Client: The target is a virion structural protein, and the binder is a minibinder.

Target sequence: MANTFKIKSNDAMPTSAGTFQTLYTVQASTTTVVLGLILCNVHSSAVTASVKMSSNTVDTETNVDTLVVKDVSIPAGSSLEVLSGSKLVLQTTDLLKIDCSVSAKIDATLSIMEIT

Starting binder: SDYPKEEVERRSDLRFSLRAGGKTFELFIDTKSRRMYLREKGEDLFYEFDLSEGSWVFVRGKRIEFR

A model of the two together, with the target as the first chain:
């Protein structure tokens, strides 16, 4: 069993309200603990954002998409720590997705631990 | 971390199996002490995560809240 700590950064996420874009996909034979997610609003006015988990579980359990936050307002030039010490435990092929109200105005920084 | 398997299992009140292809991972949660422990099934050691008062863990579509 091996672990890797990673930071994944995407700038200017090209998404719009209701249209989720994938920030992170869990690799094969991997369990990922999401340690933190920071959304920075680089726009000159407030931008709303949502964070969703989508499961593509390879076993028999049926999952639905689960929102972590929905349409949270981030003031201009401000950042949001989405999890604030809470954790997400994701399985192989699970997706972490975001949307935002203004395309290309959210920078996302994801801190994870991958266990293989 | 360095907790023995039997102690983690005894302390934890929630347990999840997380399957990933040919691997099974085990997540143990001790809601009283606000800790979770993660390993691949069959390993002797766990990775330990501390959780804050008022935080939560999402796992398998469930939100586990900690007071």
């Amino acid at each position: 069993m091996a672990n890797t700590f990673k930071i994944k950064s995407n700038d200017a996420m090209p998404t719009s309200a209701g249209t989720f874009q994938t920030l992170y996909t869990v690799q094969a034979s991997t369990t990922t603990v999401v340690l933190g997610l920071i959304l920075c609003n680089v726009h000159s006015s407030a931008v709303t954002a949502s964070v969703k988990m989508s499961s593509n579980t390879v076993d028999t359990e049926t999952n639905v998409d689960t929102l972590v936050v929905k349409d949270v307002s981030i003031p201009a030039g401000s950042s949001l720590e989405v999890l604030s010490g809470s954790k997400l435990v994701l399985q192989t092929t699970d997706l972490l997705k975001i949307d935002c109200s203004v395309s290309a105005k959210i920078d996302a920084t994801l801190s994870i631990m991958e266990i293989t | 971390s360095d907790y023995p398997k039997e102690e983690v299992e005894r302390r934890s009140d929630l347990r999840f199996s997380l399957r990933a292809g040919g691997k099974t991972f085990e997540l143990f949660i001790d809601t009283k002490s606000r800790r979770m422990y993660l390993r691949e099934k069959g390993e002797d050691l766990f990775y330990e995560f501390d959780l804050s008062e008022g935080s939560w863990v999402f796992v398998r579509g469930k939100r586990i809240e900690f007071r």

Consultant: All structures and outcomes here are computed, with no experiment behind them.

Client: In which direction do Arg19Tyr, Ser55His and Phe58Ile together push binding?

Consultant: Sharply downward in the prediction, with no reliable pose. In the starting binder, Phe58 lies against the target's Met53, Thr66 and Leu88, while its backbone pairs with Lys87 and Val89. Isoleucine may fill that site poorly, but the other mutations also alter contact residues and could be responsible.

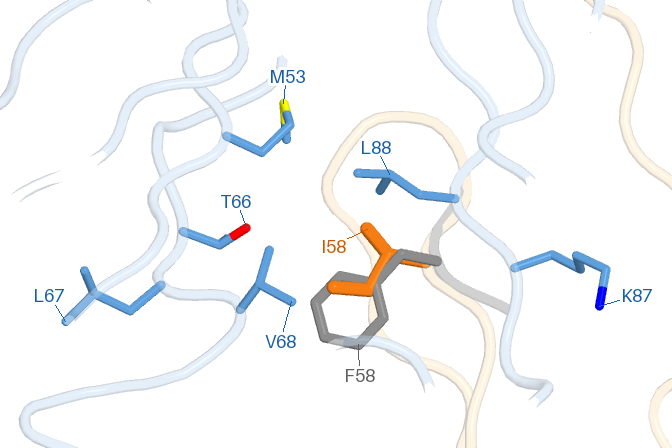
Phe58Ile near the target's Met53, Thr66 and Leu88, with the old side chain gray, the new one orange and target residues blue. In every panel, a dashed line is a polar contact in that particular model; the description keeps to bonds found in a majority of the models.

Client: Which binds more tightly, the starting design or a candidate with Leu27Val and Val57Leu?

Consultant: The starting design is predicted to, by far. Its Leu27 touches the target's Val89, and its Val57 touches Lys87. The candidate has no dependable pose, so it is unclear why such conservative swaps cost so much.

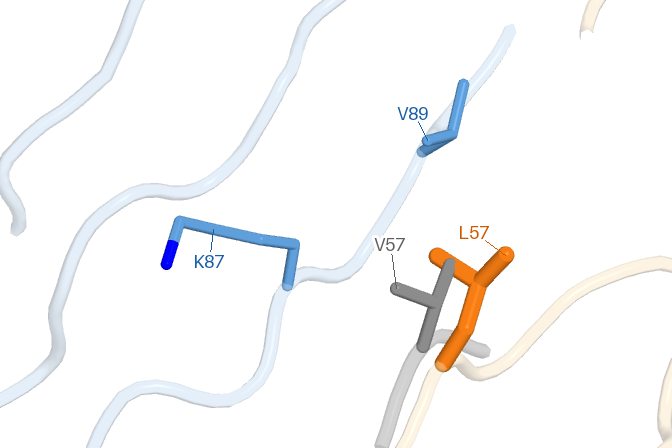
Val57Leu beside the target's Lys87 and Val89.

Client: Is binding gained or reduced with Ala20Arg and Arg39Phe?

Consultant: Greatly reduced, the model suggests, and the binder cannot be placed with confidence. Its Ala20 sat against the target's Ser29, and Arg39 against Met1. Arginine may be too large for position 20, though the two effects cannot be separated.

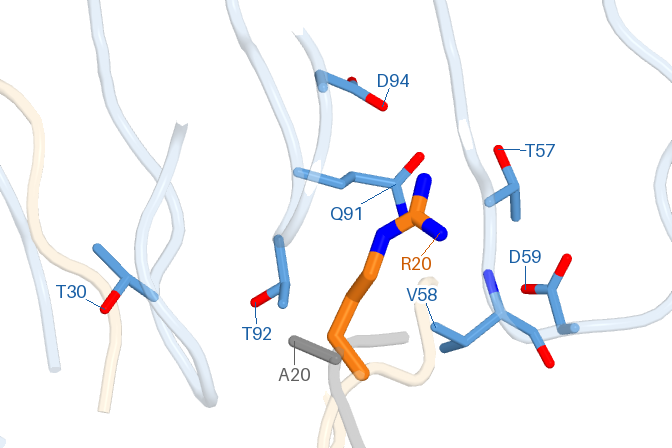
Ala20Arg overlaid on the earlier design's pose, near the target's Thr30, Asp59, Gln91 and Thr92.

Client: Does Ala20Ser help or hurt?

Consultant: It helps predicted binding. Where alanine only touched the target's Ser29, serine rests on Thr30 and hydrogen-bonds to its backbone and to Thr31. A small hydroxyl group seems to suit this polar spot. This becomes the best design so far, and the basis for the next candidate.

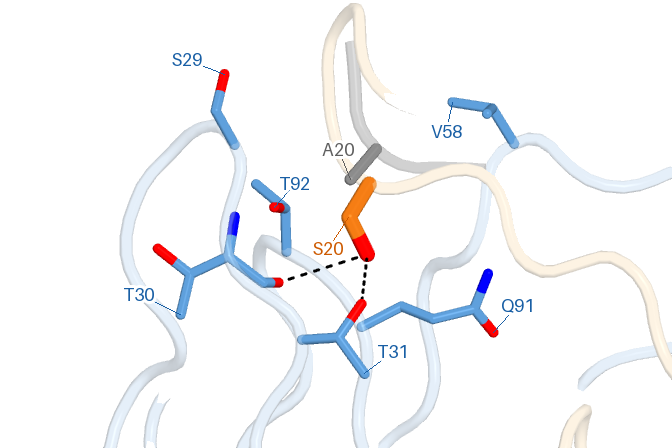
Ala20Ser with the target's Ser29, Thr30 and Thr31.

Client: Do Lys23Met, Tyr47Phe and Arg60Glu improve complementarity with the target?

Consultant: No, modelled binding worsens. Met23 loses lysine's hydrogen bond to the backbone of the target's Thr116. Phe47 keeps tyrosine's packing but lacks the hydroxyl that bonded to the target's Asn3. Position 60 stays peripheral, although the binder's nearby Lys62 loses a salt bridge to the target's Glu61. These polar losses may add up.

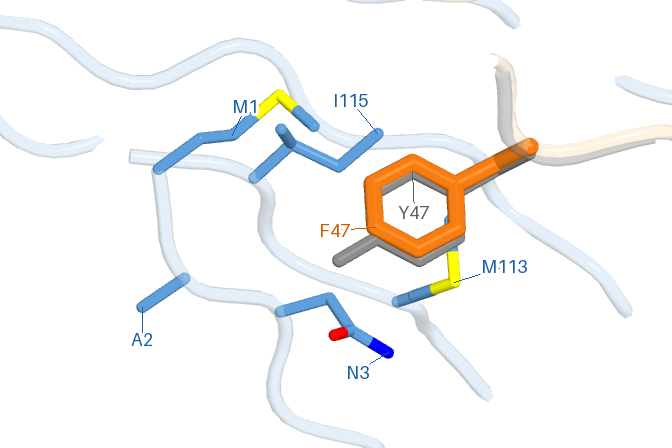
Tyr47Phe among the target's Met1, Asn3, Met113 and Ile115.

Client: How would Ser20Tyr with Phe58Met change engagement with the target?

Consultant: It is expected to weaken it severely, leaving no trustworthy pose. Tyrosine is probably too bulky to reproduce serine's bonds to the target's Thr30 and Thr31, and methionine removes the ring lying on Met53 and Leu88. Either could matter.

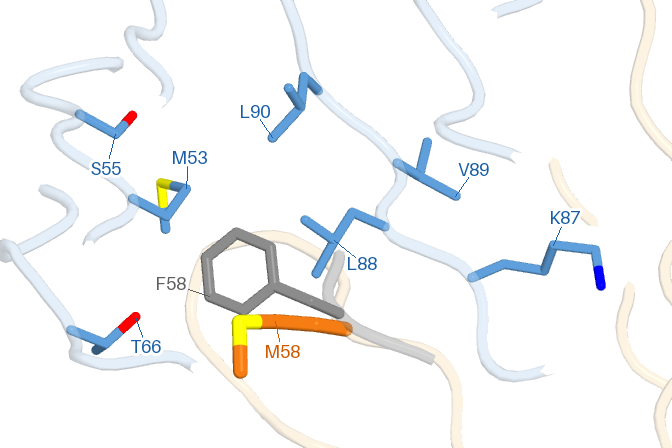
Phe58Met near the target's Met53, Thr66, Leu88 and Leu90.

Client: Which way does Leu51Tyr move binding?

Consultant: Steeply down in the prediction, with no convincing complex. The binder's Leu51 is a loop residue that only grazes the target's Gly85 and Lys87, so lost contacts explain little. Perhaps a large ring crowds the interface or disturbs the loop.

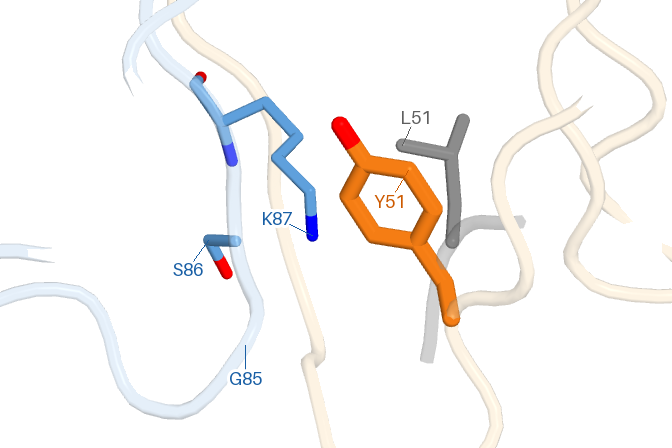
Leu51Tyr beside the target's Gly85, Ser86 and Lys87.

Client: Which binds more tightly, a Trp56Phe candidate or the best design so far?

Consultant: Neither; they look equivalent in the model. Phenylalanine gives up tryptophan's packing on the target's Val68, Leu83 and Leu88, and its side-chain hydrogen bond to Ser86. The backbone bonds to Ser86 and Lys87 survive, suggesting that strand pairing matters more here than ring size. The mutation is not adopted at this point.

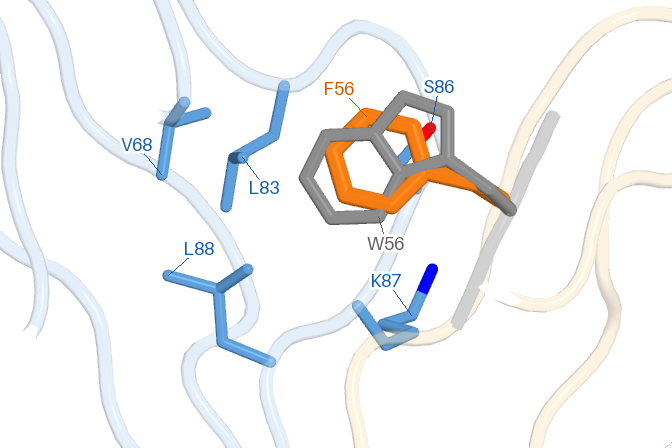
Trp56Phe with the target's Val68, Leu83, Ser86, Lys87 and Leu88.

Client: Do Phe25Ile, Tyr47Glu and Phe58Met gain or reduce binding?

Consultant: They reduce predicted binding. Ile25 keeps the target's Thr31 but loses Ile115 and Thr116. Glu47 still bonds to Asn3 but leaves Met1 and Ile115. Met58 retains the strand pairing and Leu88, without reaching Met53, Thr66 or Leu90. Removing three rings thins the packing, which plausibly explains the decline.

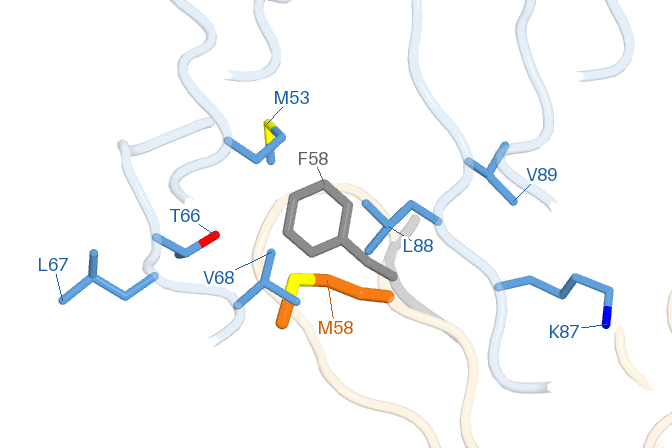
Phe58Met facing the target's Met53, Thr66 and Leu88.

Client: Does Phe25Leu help or hurt?

Consultant: Neither, as computed. Leucine still covers the target's Thr31 and Ile115, losing only Thr116, while the binder's Ser20 shifts a hydrogen bond from the target's Thr30 backbone to Thr31's. An aromatic ring appears optional if that hydrophobic cover remains. The best design so far keeps Phe25.

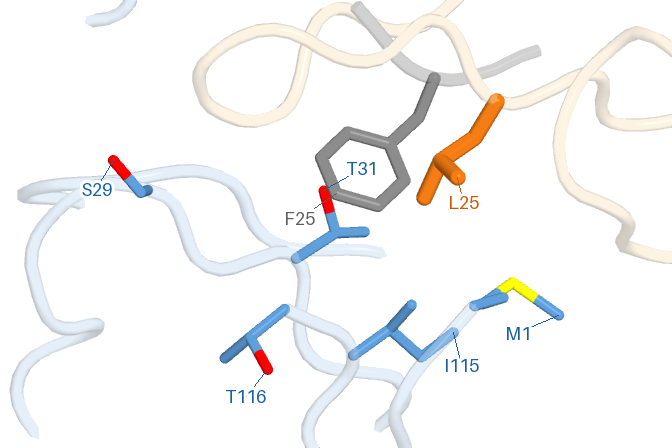
Phe25Leu near the target's Thr31, Ile115 and Thr116.

Client: Does Glu40Arg with Trp56Phe improve complementarity?

Consultant: Yes, predicted binding improves. Arg40 keeps the contact with the target's Met1 and reaches the backbone of Thr116, a hydrogen bond the binder's Lys23 now gives up. Phe56 preserves the strand pairing and touches Leu88. Since Trp56Phe alone was neutral, arginine is the likelier source of the gain, perhaps because a long, positive side chain suits the end of the target chain. Both mutations carry forward.

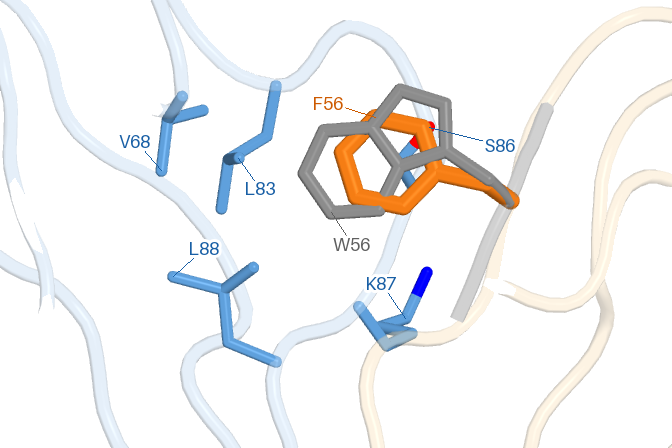
Trp56Phe alongside the target's Ser86, Lys87 and Leu88.

Client: What would Ser17Asn and Leu45Pro do to engagement?

Consultant: Weaken it, according to the prediction. The old residues only brushed the target's Asp59 and Met1, respectively, and the new ones make no lasting contact. The binder's Leu18 comes off the target's Gln91, and its Arg19 loses a backbone bond to Asp59, so the damage may come indirectly from a shifted strand.

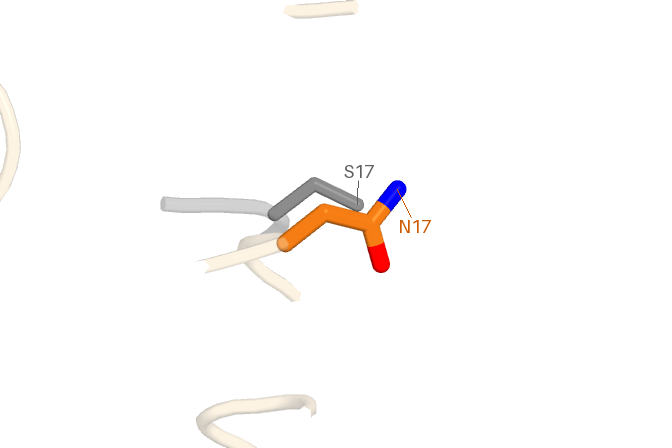
Ser17Asn, with no target residue close enough to be drawn.

Client: In which direction do Leu27Phe and Phe49Leu push binding?

Consultant: Far downward in the model, which finds no credible pose. The binder's Phe49 covered a hydrophobic patch of the target's Val33, Leu35 and Met113. Leucine may underfill it, or a ring at position 27 may crowd the target's Val89.

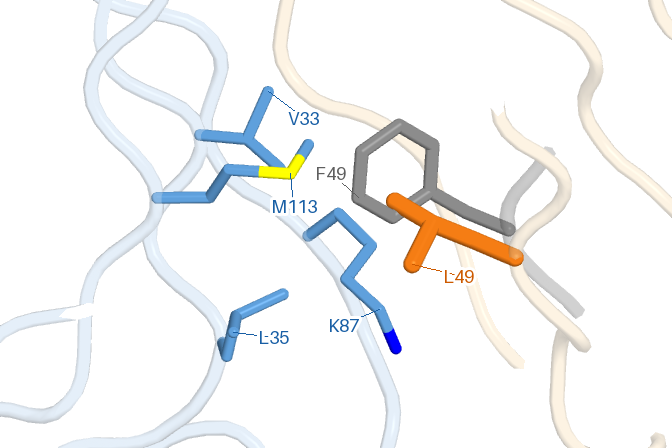
Phe49Leu by the target's Val33, Leu35 and Met113.

Client: Which binds more tightly, the best design so far or a candidate with Leu18Arg, Phe25Glu and Phe58Tyr?

Consultant: The best design so far, by a wide predicted margin. Tyr58 keeps phenylalanine's contacts, and Arg18 stays on the target's Gln91 while adding a bond to Thr92. Glu25 bonds to Thr31 but abandons Ile115 and Thr116, and the binder's Arg19 loses its backbone bonds to the target's Asp59 and Gln91. The new polar contacts apparently cannot compensate.

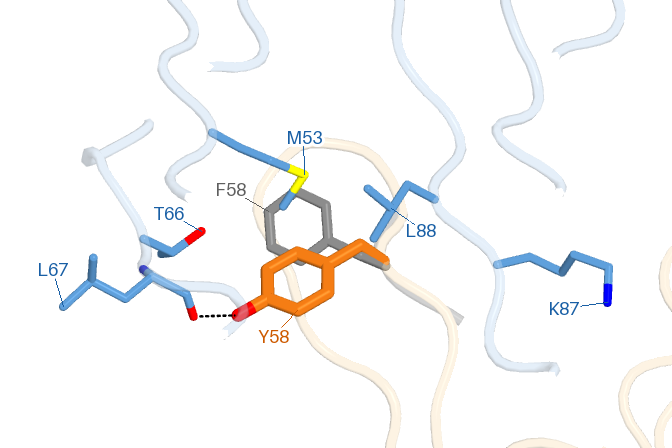
Phe58Tyr near the target's Met53, Thr66 and Leu88.

Client: Is binding gained or reduced with Gly22Asp, Tyr47Leu and Leu51Ala?

Consultant: Gained, in the prediction. Asp22 hydrogen-bonds to the target's Ser29, where glycine had no steady contact. Leu47 still touches Met1 and Asn3, but loses the Asn3 hydrogen bond and the packing on Met113 and Ile115. Ala51 draws back from Lys87. The new loop bond may outweigh these losses, but no mutation can be credited individually. All three join the best design so far.

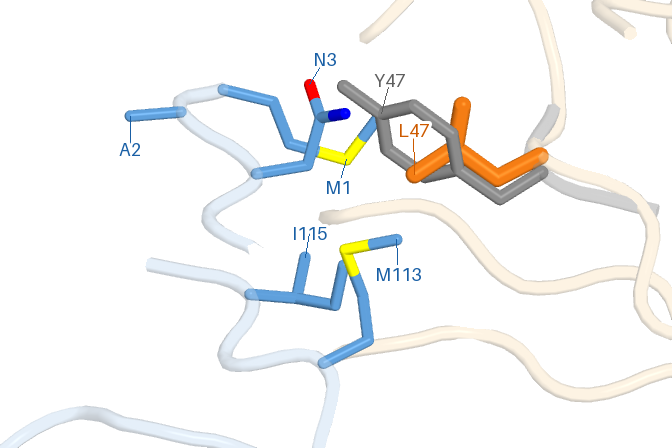
Tyr47Leu with the target's Met1, Asn3, Met113 and Ile115.

Client: Does Asp50Ala help or hurt?

Consultant: It hurts computed binding. Position 50 keeps its backbone bond to the target's Lys87, so its own contacts do not explain this. The binder's Ser55 loses a backbone bond to the target's Ser86, hinting that aspartate helps shape the intervening loop.

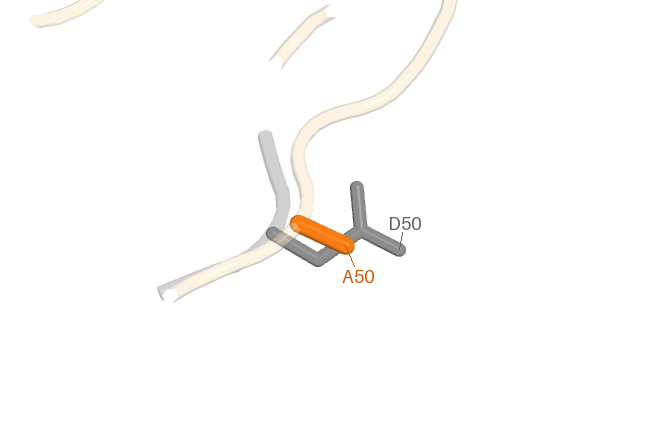
Asp50Ala, with no target residue near enough to show.

Client: Does Leu18Ala improve the fit to the target?

Consultant: No, predicted binding worsens greatly. Alanine still touches the target's Gln91, but the binder's Arg19 loses its backbone bonds to Asp59 and Gln91, and its Ser20 changes partners. Leucine's hydrophobic bulk probably holds this strand in position, which would also fit the similar losses in the Leu18Arg candidate.

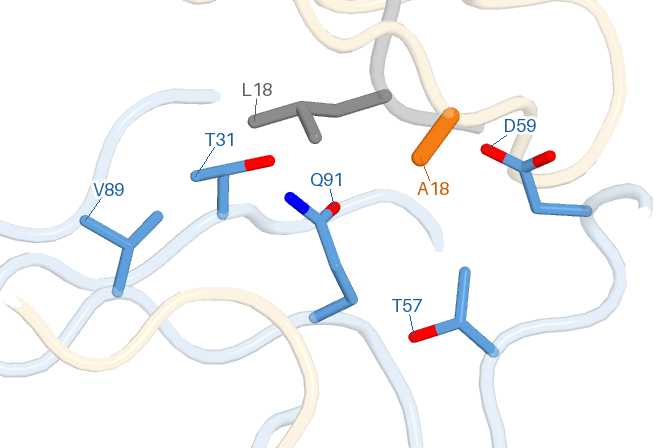
Leu18Ala near the target's Thr31, Asp59, Val89 and Gln91.

Client: How would Gly21Leu, Phe25Thr and Glu53His change engagement?

Consultant: They are predicted to weaken it drastically, and the pose becomes uncertain. Threonine offers less hydrophobic cover for the target's Ile115, and leucine may strain a turn that relies on glycine. The binder's Glu53 only skimmed the target's Ser84 and Gly85. The blame cannot be apportioned.

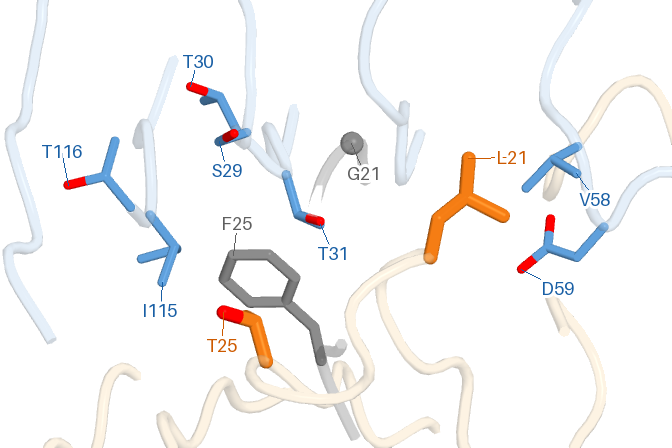
Phe25Thr and Gly21Leu overlaid on the earlier design's pose, near the target's Ser29, Thr31, Asp59 and Ile115.

Client: Which way does Gly61Thr push binding?

Consultant: Strongly downward, as modelled, with no reliable placement. The binder's Gly61 makes only glancing contact with the target's Ser55, Thr60 and Thr66. Glycine allows backbone angles that threonine resists, so the loop may need that freedom, or simply lack room.

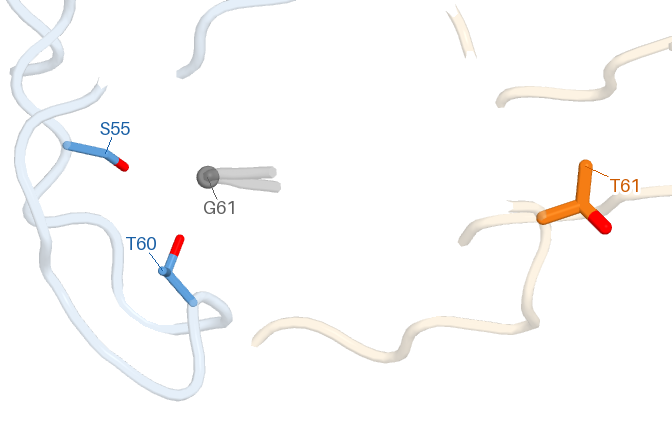
Gly61Thr overlaid on the earlier design's pose, beside the target's Ser55 and Thr60.

Client: Which design comes out best overall?

Consultant: The one carrying Ala20Ser, Gly22Asp, Glu40Arg, Tyr47Leu, Leu51Ala and Trp56Phe. It is predicted to bind far better than the starting design, with a confidently modelled interface.

Final sequence: SDYPKEEVERRSDLRFSLRSGDKTFELFIDTKSRRMYLRRKGEDLFLEFDASEGSFVFVRGKRIEFR

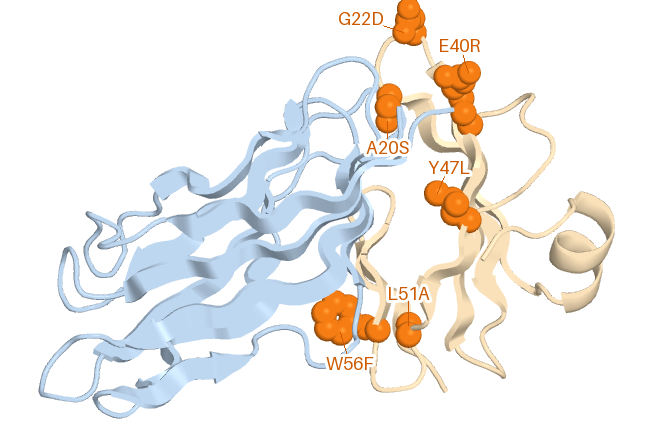
The whole final complex, with the target pale blue, the binder pale orange and side chains that differ from the start as orange spheres.

Client: What does this target want from a binder?

Consultant: The predictions favor a strand that pairs through binder positions 56 and 58 with the target's Lys87 and Val89, supported by hydrophobic packing. The binder's Phe58 covers the target's Met53, Leu88 and Leu90, and its Phe49 covers Val33, Leu35 and Met113, though neither was changed alone. Position 25 takes phenylalanine or leucine against the target's Ile115, and position 56 takes either tryptophan or phenylalanine. Leu18 is favored against the target's Gln91.

Around that core, they favor well-placed polar groups: a small serine at 20 for the target's Thr30 and Thr31, probably arginine at 40 for Thr116, and possibly aspartate at 22 for Ser29.

They disfavor alanine at 18 or 50, tyrosine at 51 and threonine at 61. With less certainty, because other mutations came along, they also argue against bulk at 20, polar residues at 25, and resizing Leu27 beside the target's Val89.